# Shaping a nanobody against a UPF0235 protein

The target is the UPF0235 protein A2X36_14410 from unclassified Elusimicrobiota, or possibly one domain of it. The site lies where the end of a helix meets neighboring strands and loops, and the binder is a nanobody that approaches it with its CDR loops. Every structure and binding outcome here comes from computation rather than experiment.

Target sequence: MTGVPPRIEAAVFLKLRVHPGSKKDSIAKTGPDRYEISVRAPAENGRANAACLDLLGRELGVPPRSIRLIKGGKSPSKIVEVLQR

Starting nanobody: QVQLVESGGGLVQAGGSLRLSCAASRRADSISWMAWFRQAPGKEREFVAKIAIVVGTTTYGDSVKGRFTISRDNAEYLVYLQMDSLKPEDTAVYYCAAKRSGGGRTEPEAYDYWGQGTQVTVSS

Here is the predicted structure of the unmutated complex.
Amino acid sequence: MTGVPPRIEAAVFLKLRVHPGSKKDSIAKTGPDRYEISVRAPAENGRANAACLDLLGRELGVPPRSIRLIKGGKSPSKIVEVLQR
Amino acid sequence: QVQLVESGGGLVQAGGSLRLSCAASRRADSISWMAWFRQAPGKEREFVAKIAIVVGTTTYGDSVKGRFTISRDNAEYLVYLQMDSLKPEDTAVYYCAAKRSGGGRTEPEAYDYWGQGTQVTVSS
Repeated sequence: MTGVPPRIEAAVFLKLRVHPGSKKDSIAKTGPDRYEISVRAPAENGRANAACLDLLGRELGVPPRSIRLIKGGKSPSKIVEVLQR
Repeated sequence: QVQLVESGGGLVQAGGSLRLSCAASRRADSISWMAWFRQAPGKEREFVAKIAIVVGTTTYGDSVKGRFTISRDNAEYLVYLQMDSLKPEDTAVYYCAAKRSGGGRTEPEAYDYWGQGTQVTVSS
């Protein structure tokens, strides 16, 4: 019988390059821990950040609430932590 | 271009175990999801399991849930399928598949790269 998945809670940090106000939503993995993300949502009022986390959540197979913005809230270059659970 | 190579197939008795491996080329850094599919003679290709490469989130087809385990080793660009409690109904060619973006999917048409397949035969 193969083992049960480990219960070690490992932090996953990802580097994002975000393009708000784009013509379409898109996401591409550009390296082991890097993504380039375009969202239609504008930068104002955190709308691009919210759209970005939604798109990234679908890409990673996790709910958006499991993704926490660590750095770059007002910058196109962002760092997020994916909470394992 | 990503290349996928399966290994580990063979003949095994019912109730036995087998581990398949899928080696991806180093250009696989752009791969976000990998999956196993299988195809028995005269049947359509069936989803077996998928894994999110970065986070490790897994999903299984109903017919294999609880018996099969997908896992990955990102440093070596490997994905595994551990198959336990094998049944004659598990006899098929098993295919490794990979997807660049767009989230995990269970339909074969969503996958960008495919291996050549490896035969698994479970004798009764």

Residues are numbered sequentially along each chain, not by an antibody scheme. Each step makes one substitution in the nanobody and is compared with the parent sequence, the best design up to that point.

## CDR3 and CDR1 at the helix end

The first step is G103A in CDR3, where the binder's Gly103 makes a backbone hydrogen bond to the target's Glu59. Predicted affinity is essentially unchanged, and the parent sequence stays. Ala103 rests against target Arg58 but lacks the bond, while binder Val55 gains contact with target Val62 and binder Val54 leaves target Lys29. These gains and losses may roughly cancel.

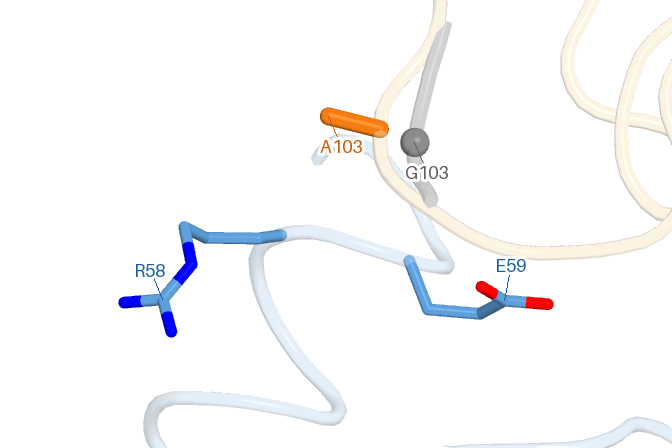
Close-up of G103A with target Arg58 and Glu59, showing the old side chain in gray, the new one in orange and target residues in blue. Only one of the repeated predictions is pictured each time, with dashes for its possible hydrogen bonds; a bond that most other predictions lack is treated as absent in the text.

G103Y replaces the same Glu59-bonding glycine with a large aromatic residue. This variant is predicted to bind worse, and it has no reliable modelled pose. A ring may be hard to accommodate where the backbone runs so close to the target.

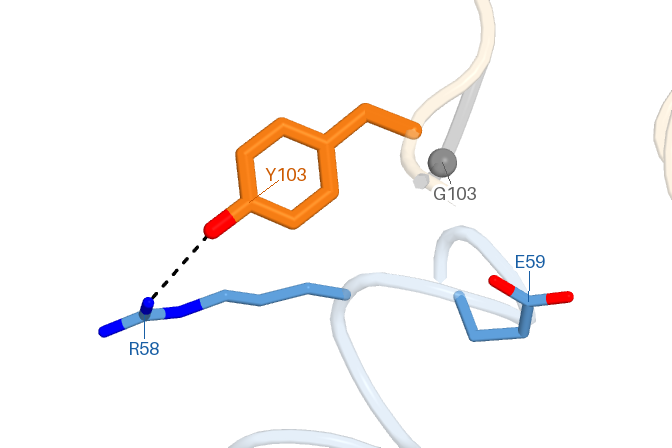
G103Y beside target Arg58 and Glu59.

In CDR1, W33M removes a tryptophan that hydrogen-bonds to the backbone of target Glu59 and lies against target Gly61. Predicted affinity decreases sharply, and the complex cannot be modelled with confidence. Methionine has neither the indole NH nor the broad, rigid ring, and either loss could matter.

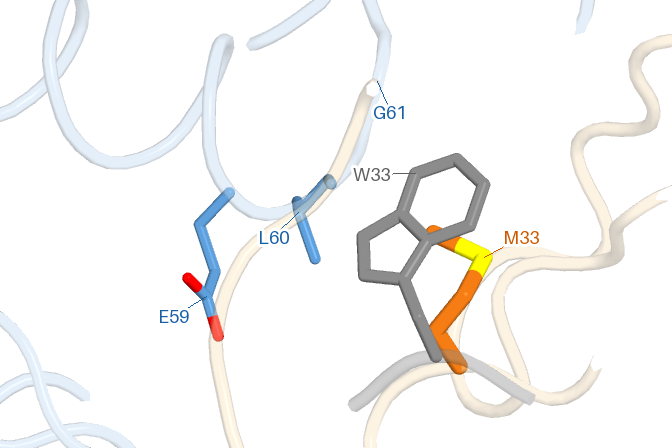
W33M with target Glu59, Leu60 and Gly61.

## CDR2 around the target's Leu60

A52N changes a CDR2 alanine that only grazes target Leu60. The substitution is predicted to strengthen binding greatly and joins the parent sequence. Asn52 packs against Leu60, binder Thr57 gains a hydrogen bond to that leucine's backbone, and binder Val55 and Ser101 reach target Val12 and Ala28, respectively. Binder Val54 loses its contact with Leu60. The somewhat larger side chain probably fills spare room and lets the loops settle differently.

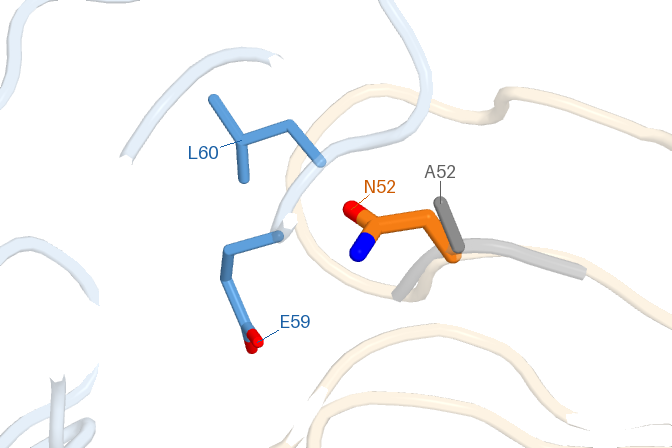
A52N near target Glu59 and Leu60.

Next, N52K swaps that Leu60-packing asparagine for lysine. The variant is predicted to bind much worse, so Asn52 stays. No dependable pose emerges, but a long, charged side chain is plausibly a poor fit for a confined space beside a leucine.

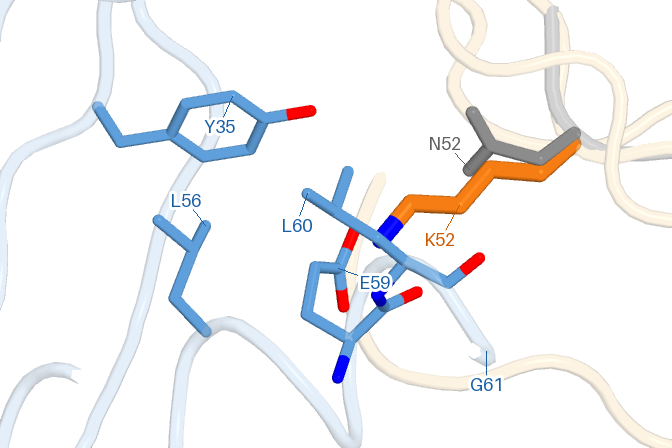
N52K laid onto the earlier design's pose, among target Tyr35, Leu56, Glu59, Leu60 and Gly61.

V54S replaces a CDR2 valine that rests against target Lys29. Predicted affinity increases, and Ser54 is carried forward. The serine both packs against and hydrogen-bonds to target Tyr35. Meanwhile, binder Ser101 trades its contact with target Ala28 for a hydrogen bond to the backbone of target Ile27. A small hydroxyl group seems to suit this spot because it offers the tyrosine a polar partner, which valine cannot.

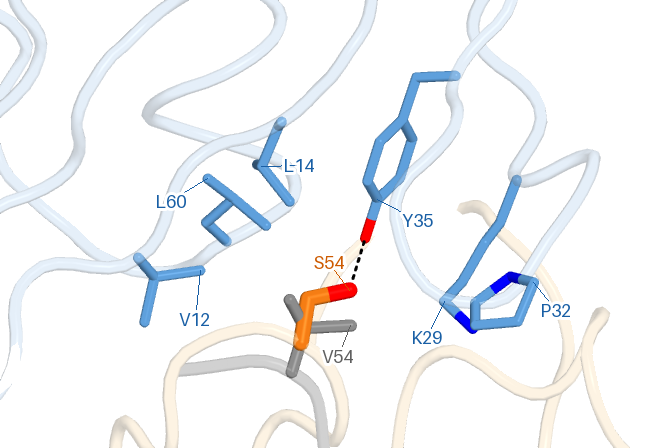
V54S with target residues including Lys29, Tyr35 and Leu60.

## CDR3 along the strand

The binder's Ser101 now hydrogen-bonds to the backbone of target Ile27 and Lys29, and S101R puts arginine in its place. This is predicted to weaken binding, so the serine stays. Arg101 keeps the bond to Ile27 but not to Lys29, and binder Gly102 loses its backbone bond to target Glu59. The long side chain may displace a loop that needs to lie close to the strand.

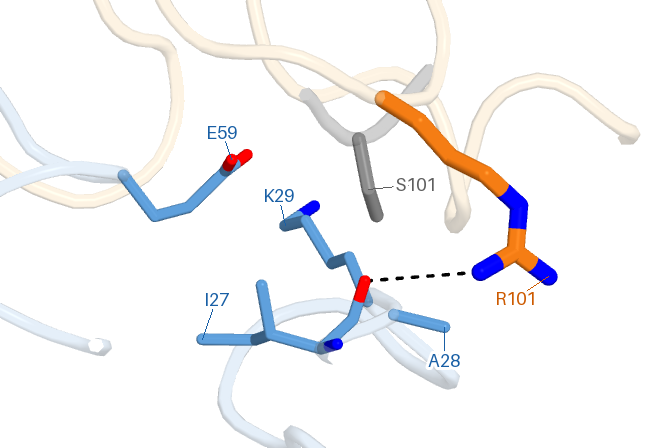
S101R with target Ile27, Ala28, Lys29 and Glu59.

## The CDR2 tip and the hydrophobic patch

V55F enlarges a binder valine that nestles against target Val12, Leu60 and Val82. Predicted affinity decreases steeply, and the model finds no convincing placement for the variant. Phenylalanine is hydrophobic like the patch, but its ring is probably too bulky for the space.

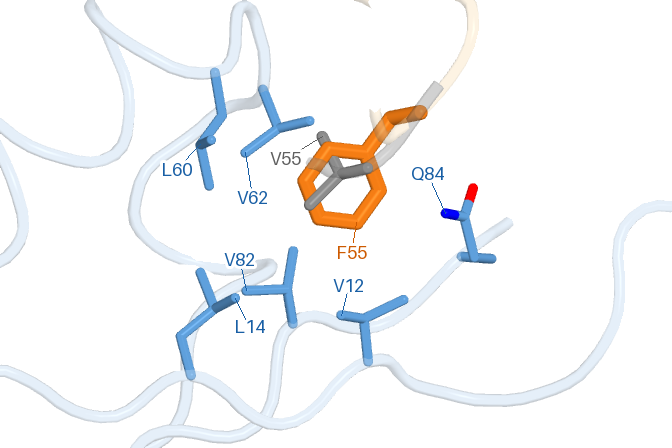
V55F among target residues including Val12, Leu60 and Val82.

G56L alters the neighboring glycine, which has no consistent contact with the target. The variant is predicted to bind worse and is set aside. The leucine finds no lasting partner either, so contacts do not explain the result. Glycine may allow a loop shape that leucine disfavors.

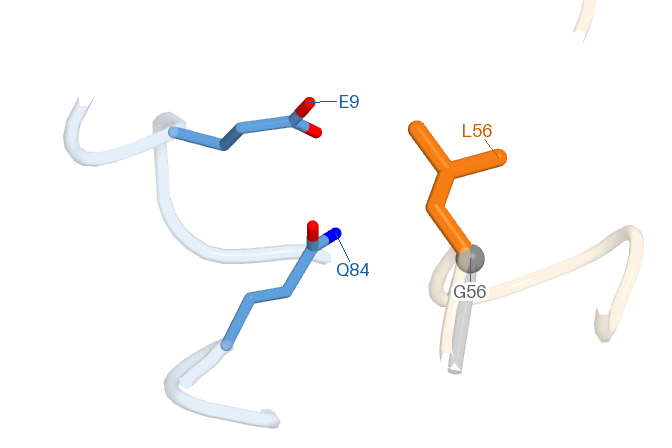
G56L with target Glu9 and Gln84.

V55T returns to the valine lying against target Val12, Leu60 and Val82, exchanging a methyl group for a hydroxyl. The change is predicted to weaken binding severely, and Val55 remains. Thr55 still touches Leu60 and Val82, and its backbone bonds to target Gln84, but the Val12 contact disappears. Binder Thr57 also loses its bond to the Leu60 backbone and its packing on target Gly61. Since threonine is about the size of valine, the patch appears to require nonpolar character as well as fit.

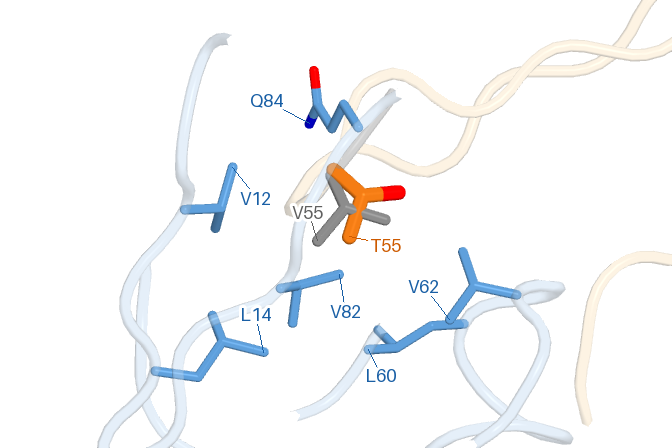
V55T with target residues including Val12, Leu60, Val82 and Gln84.

## CDR1 at the target's loop

D29H replaces a binder aspartate that lies against target Gly31 and Pro32 and bonds through its backbone to target Lys29. Predicted affinity stays about level, and the parent sequence keeps Asp29. His29 retains the backbone bond and the Gly31 contact, although the Pro32 contact and binder Ser101's bond to target Ile27 are lost. The side chain may matter little here because the hydrogen bond comes from the main chain.

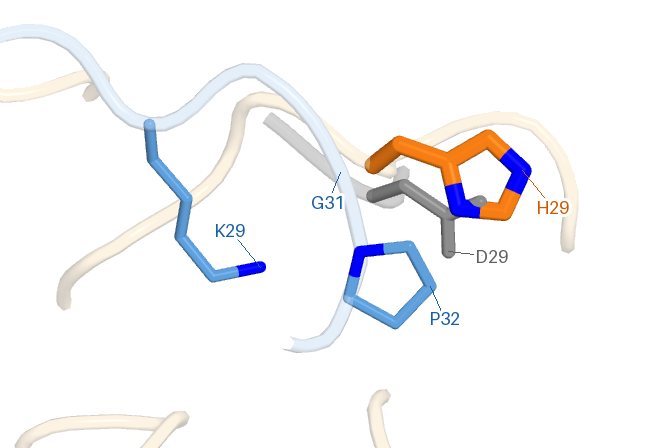
D29H beside target Lys29, Gly31 and Pro32.

## Between the strand and the helix

G103L puts leucine in place of the CDR3 glycine whose backbone bonds to target Glu59. The variant is predicted to bind far worse. Leu103 packs against target Arg58 and binder Ser101 touches target Ala28, but the backbone bond is gone. So are binder Ser32's bond to Glu59, binder Trp33's packing on target Gly61 and Ser101's bond to target Ile27. Making room for leucine seems to disturb both CDR1 and CDR3.

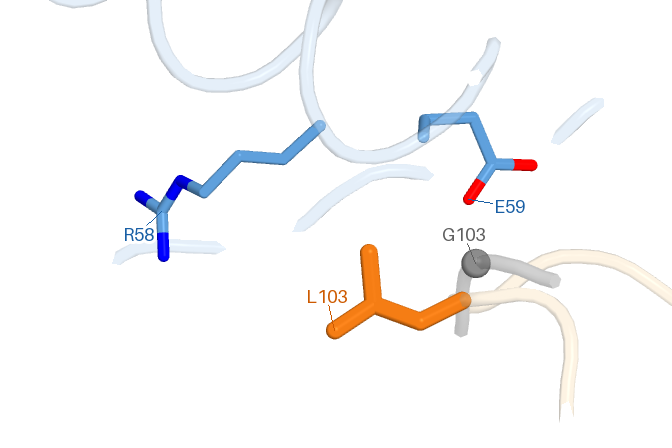
G103L next to target Arg58 and Glu59.

S101T adds a methyl group to the binder serine that bonds to the backbone of target Ile27 and Lys29. This is predicted to strengthen binding, and Thr101 enters the parent sequence. It keeps the bond to Ile27, gives up the one to Lys29, and packs against target Ile27, Ala28, Lys29, Tyr35 and Glu59. Binder Trp33 gains a further hydrogen bond to Glu59 while losing contact with target Gly61. Threonine probably fills the gap between strand and helix while remaining short enough for the loop to stay close.

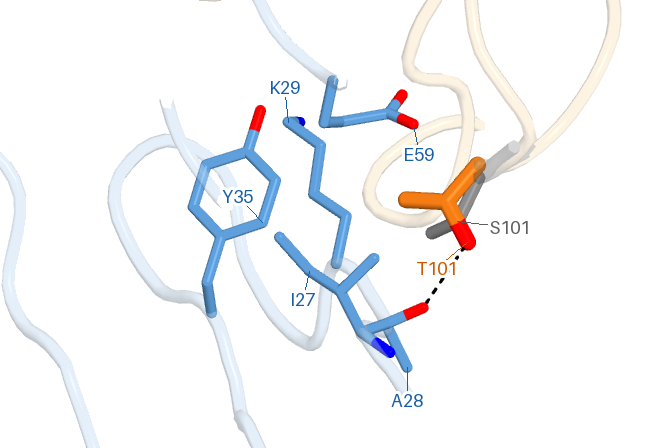
S101T among target Ile27, Ala28, Lys29, Tyr35 and Glu59.

N52R places arginine where the binder's asparagine packs against target Leu60. Predicted affinity decreases greatly, and no trustworthy pose is found. As with lysine, length and positive charge seem ill suited to this position, even with the acidic Glu59 nearby on the target.

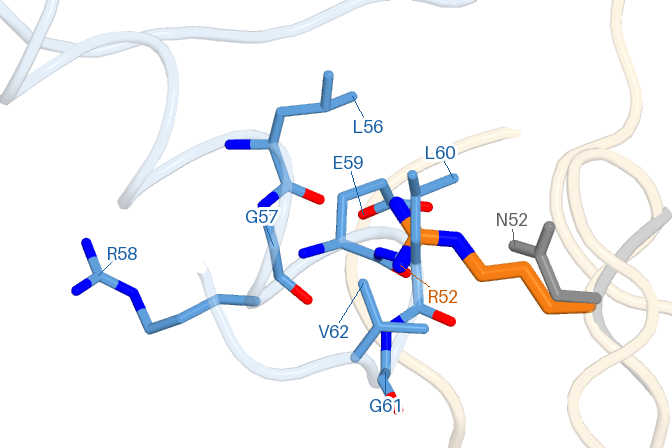
N52R laid onto the earlier design's pose, with target residues including Glu59, Leu60 and Gly61.

G103A is now applied to the current parent sequence, where Gly103 still bonds through its backbone to target Glu59. This time the substitution is predicted to weaken binding greatly. Ala103 merely brushes target Arg58 and Glu59. Binder Ser32 and Trp33 lose hydrogen bonds to Glu59, and binder Thr101 loses its bond to target Ile27. The same change was neutral in the starting design, which suggests that the more closely fitted interface has less room to absorb a methyl group.

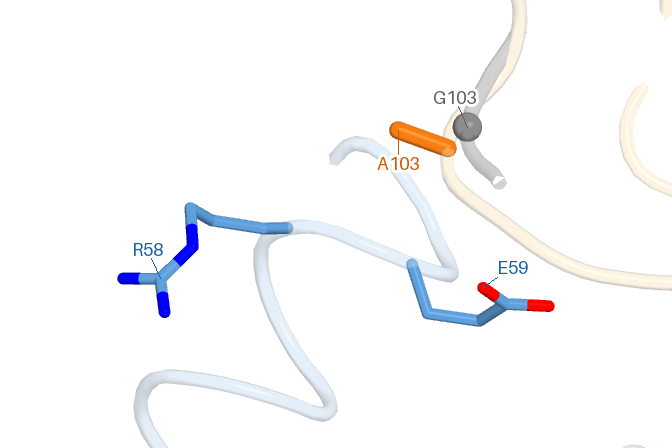
G103A in the later design, with target Arg58 and Glu59.

G103H exchanges that same Glu59-bonding glycine for histidine. The variant is predicted to bind much worse, and glycine is retained. His103 makes only glancing contact with target Arg58 and Glu59, binder Trp33 loses a bond to Glu59, and binder Thr101 no longer packs against target Lys29 or Glu59. Polar or not, a side chain here appears to interfere with the loop's close approach.

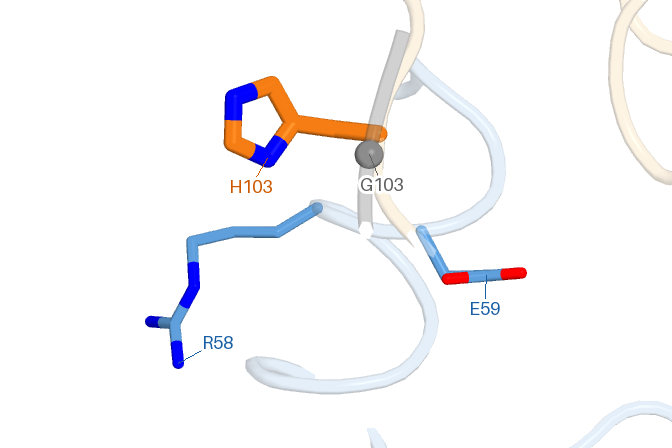
G103H beside target Arg58 and Glu59.

## The whole interface

The best design carries A52N, V54S and S101T. It is predicted to bind far better than the starting nanobody, and its interface is modelled with confidence.

Final nanobody: QVQLVESGGGLVQAGGSLRLSCAASRRADSISWMAWFRQAPGKEREFVAKINISVGTTTYGDSVKGRFTISRDNAEYLVYLQMDSLKPEDTAVYYCAAKRTGGGRTEPEAYDYWGQGTQVTVSS

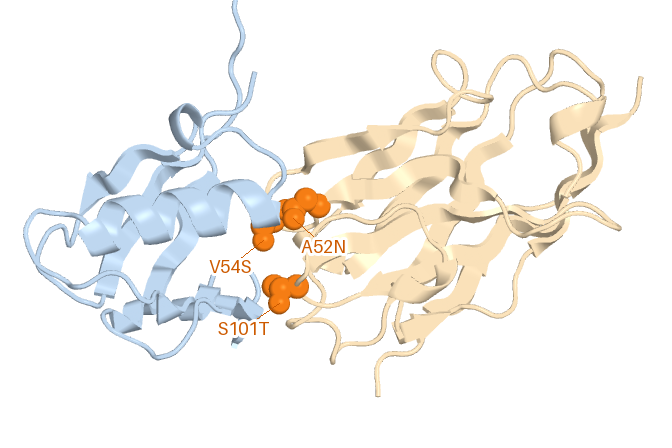
The final complex, with the target in pale blue, the binder in pale orange and the side chains that differ from the start as orange spheres.

The predictions favor a binder that surrounds the target's Glu59 and Leu60. Glu59 takes hydrogen bonds from binder Ser32 and Trp33 and from the backbone of Gly102 and Gly103. Leu60 is met by binder Trp33, Asn52, Val55 and Thr57. Tryptophan is preferred to methionine at binder position 33, and no replacement tried at 103 improves on glycine.

Around this core, the models favor compact side chains matched to their surroundings. These are asparagine at binder position 52, serine at 54 facing target Tyr35, nonpolar valine at 55 against target Val12, Leu60 and Val82, and threonine at 101 along the target strand from Ile27 to Lys29. Binder position 29 accepts either aspartate or histidine. The predictions argue against long, positively charged residues at 52 or 101, an aromatic ring or a hydroxyl at 55, leucine in place of Gly56, and added bulk at 103.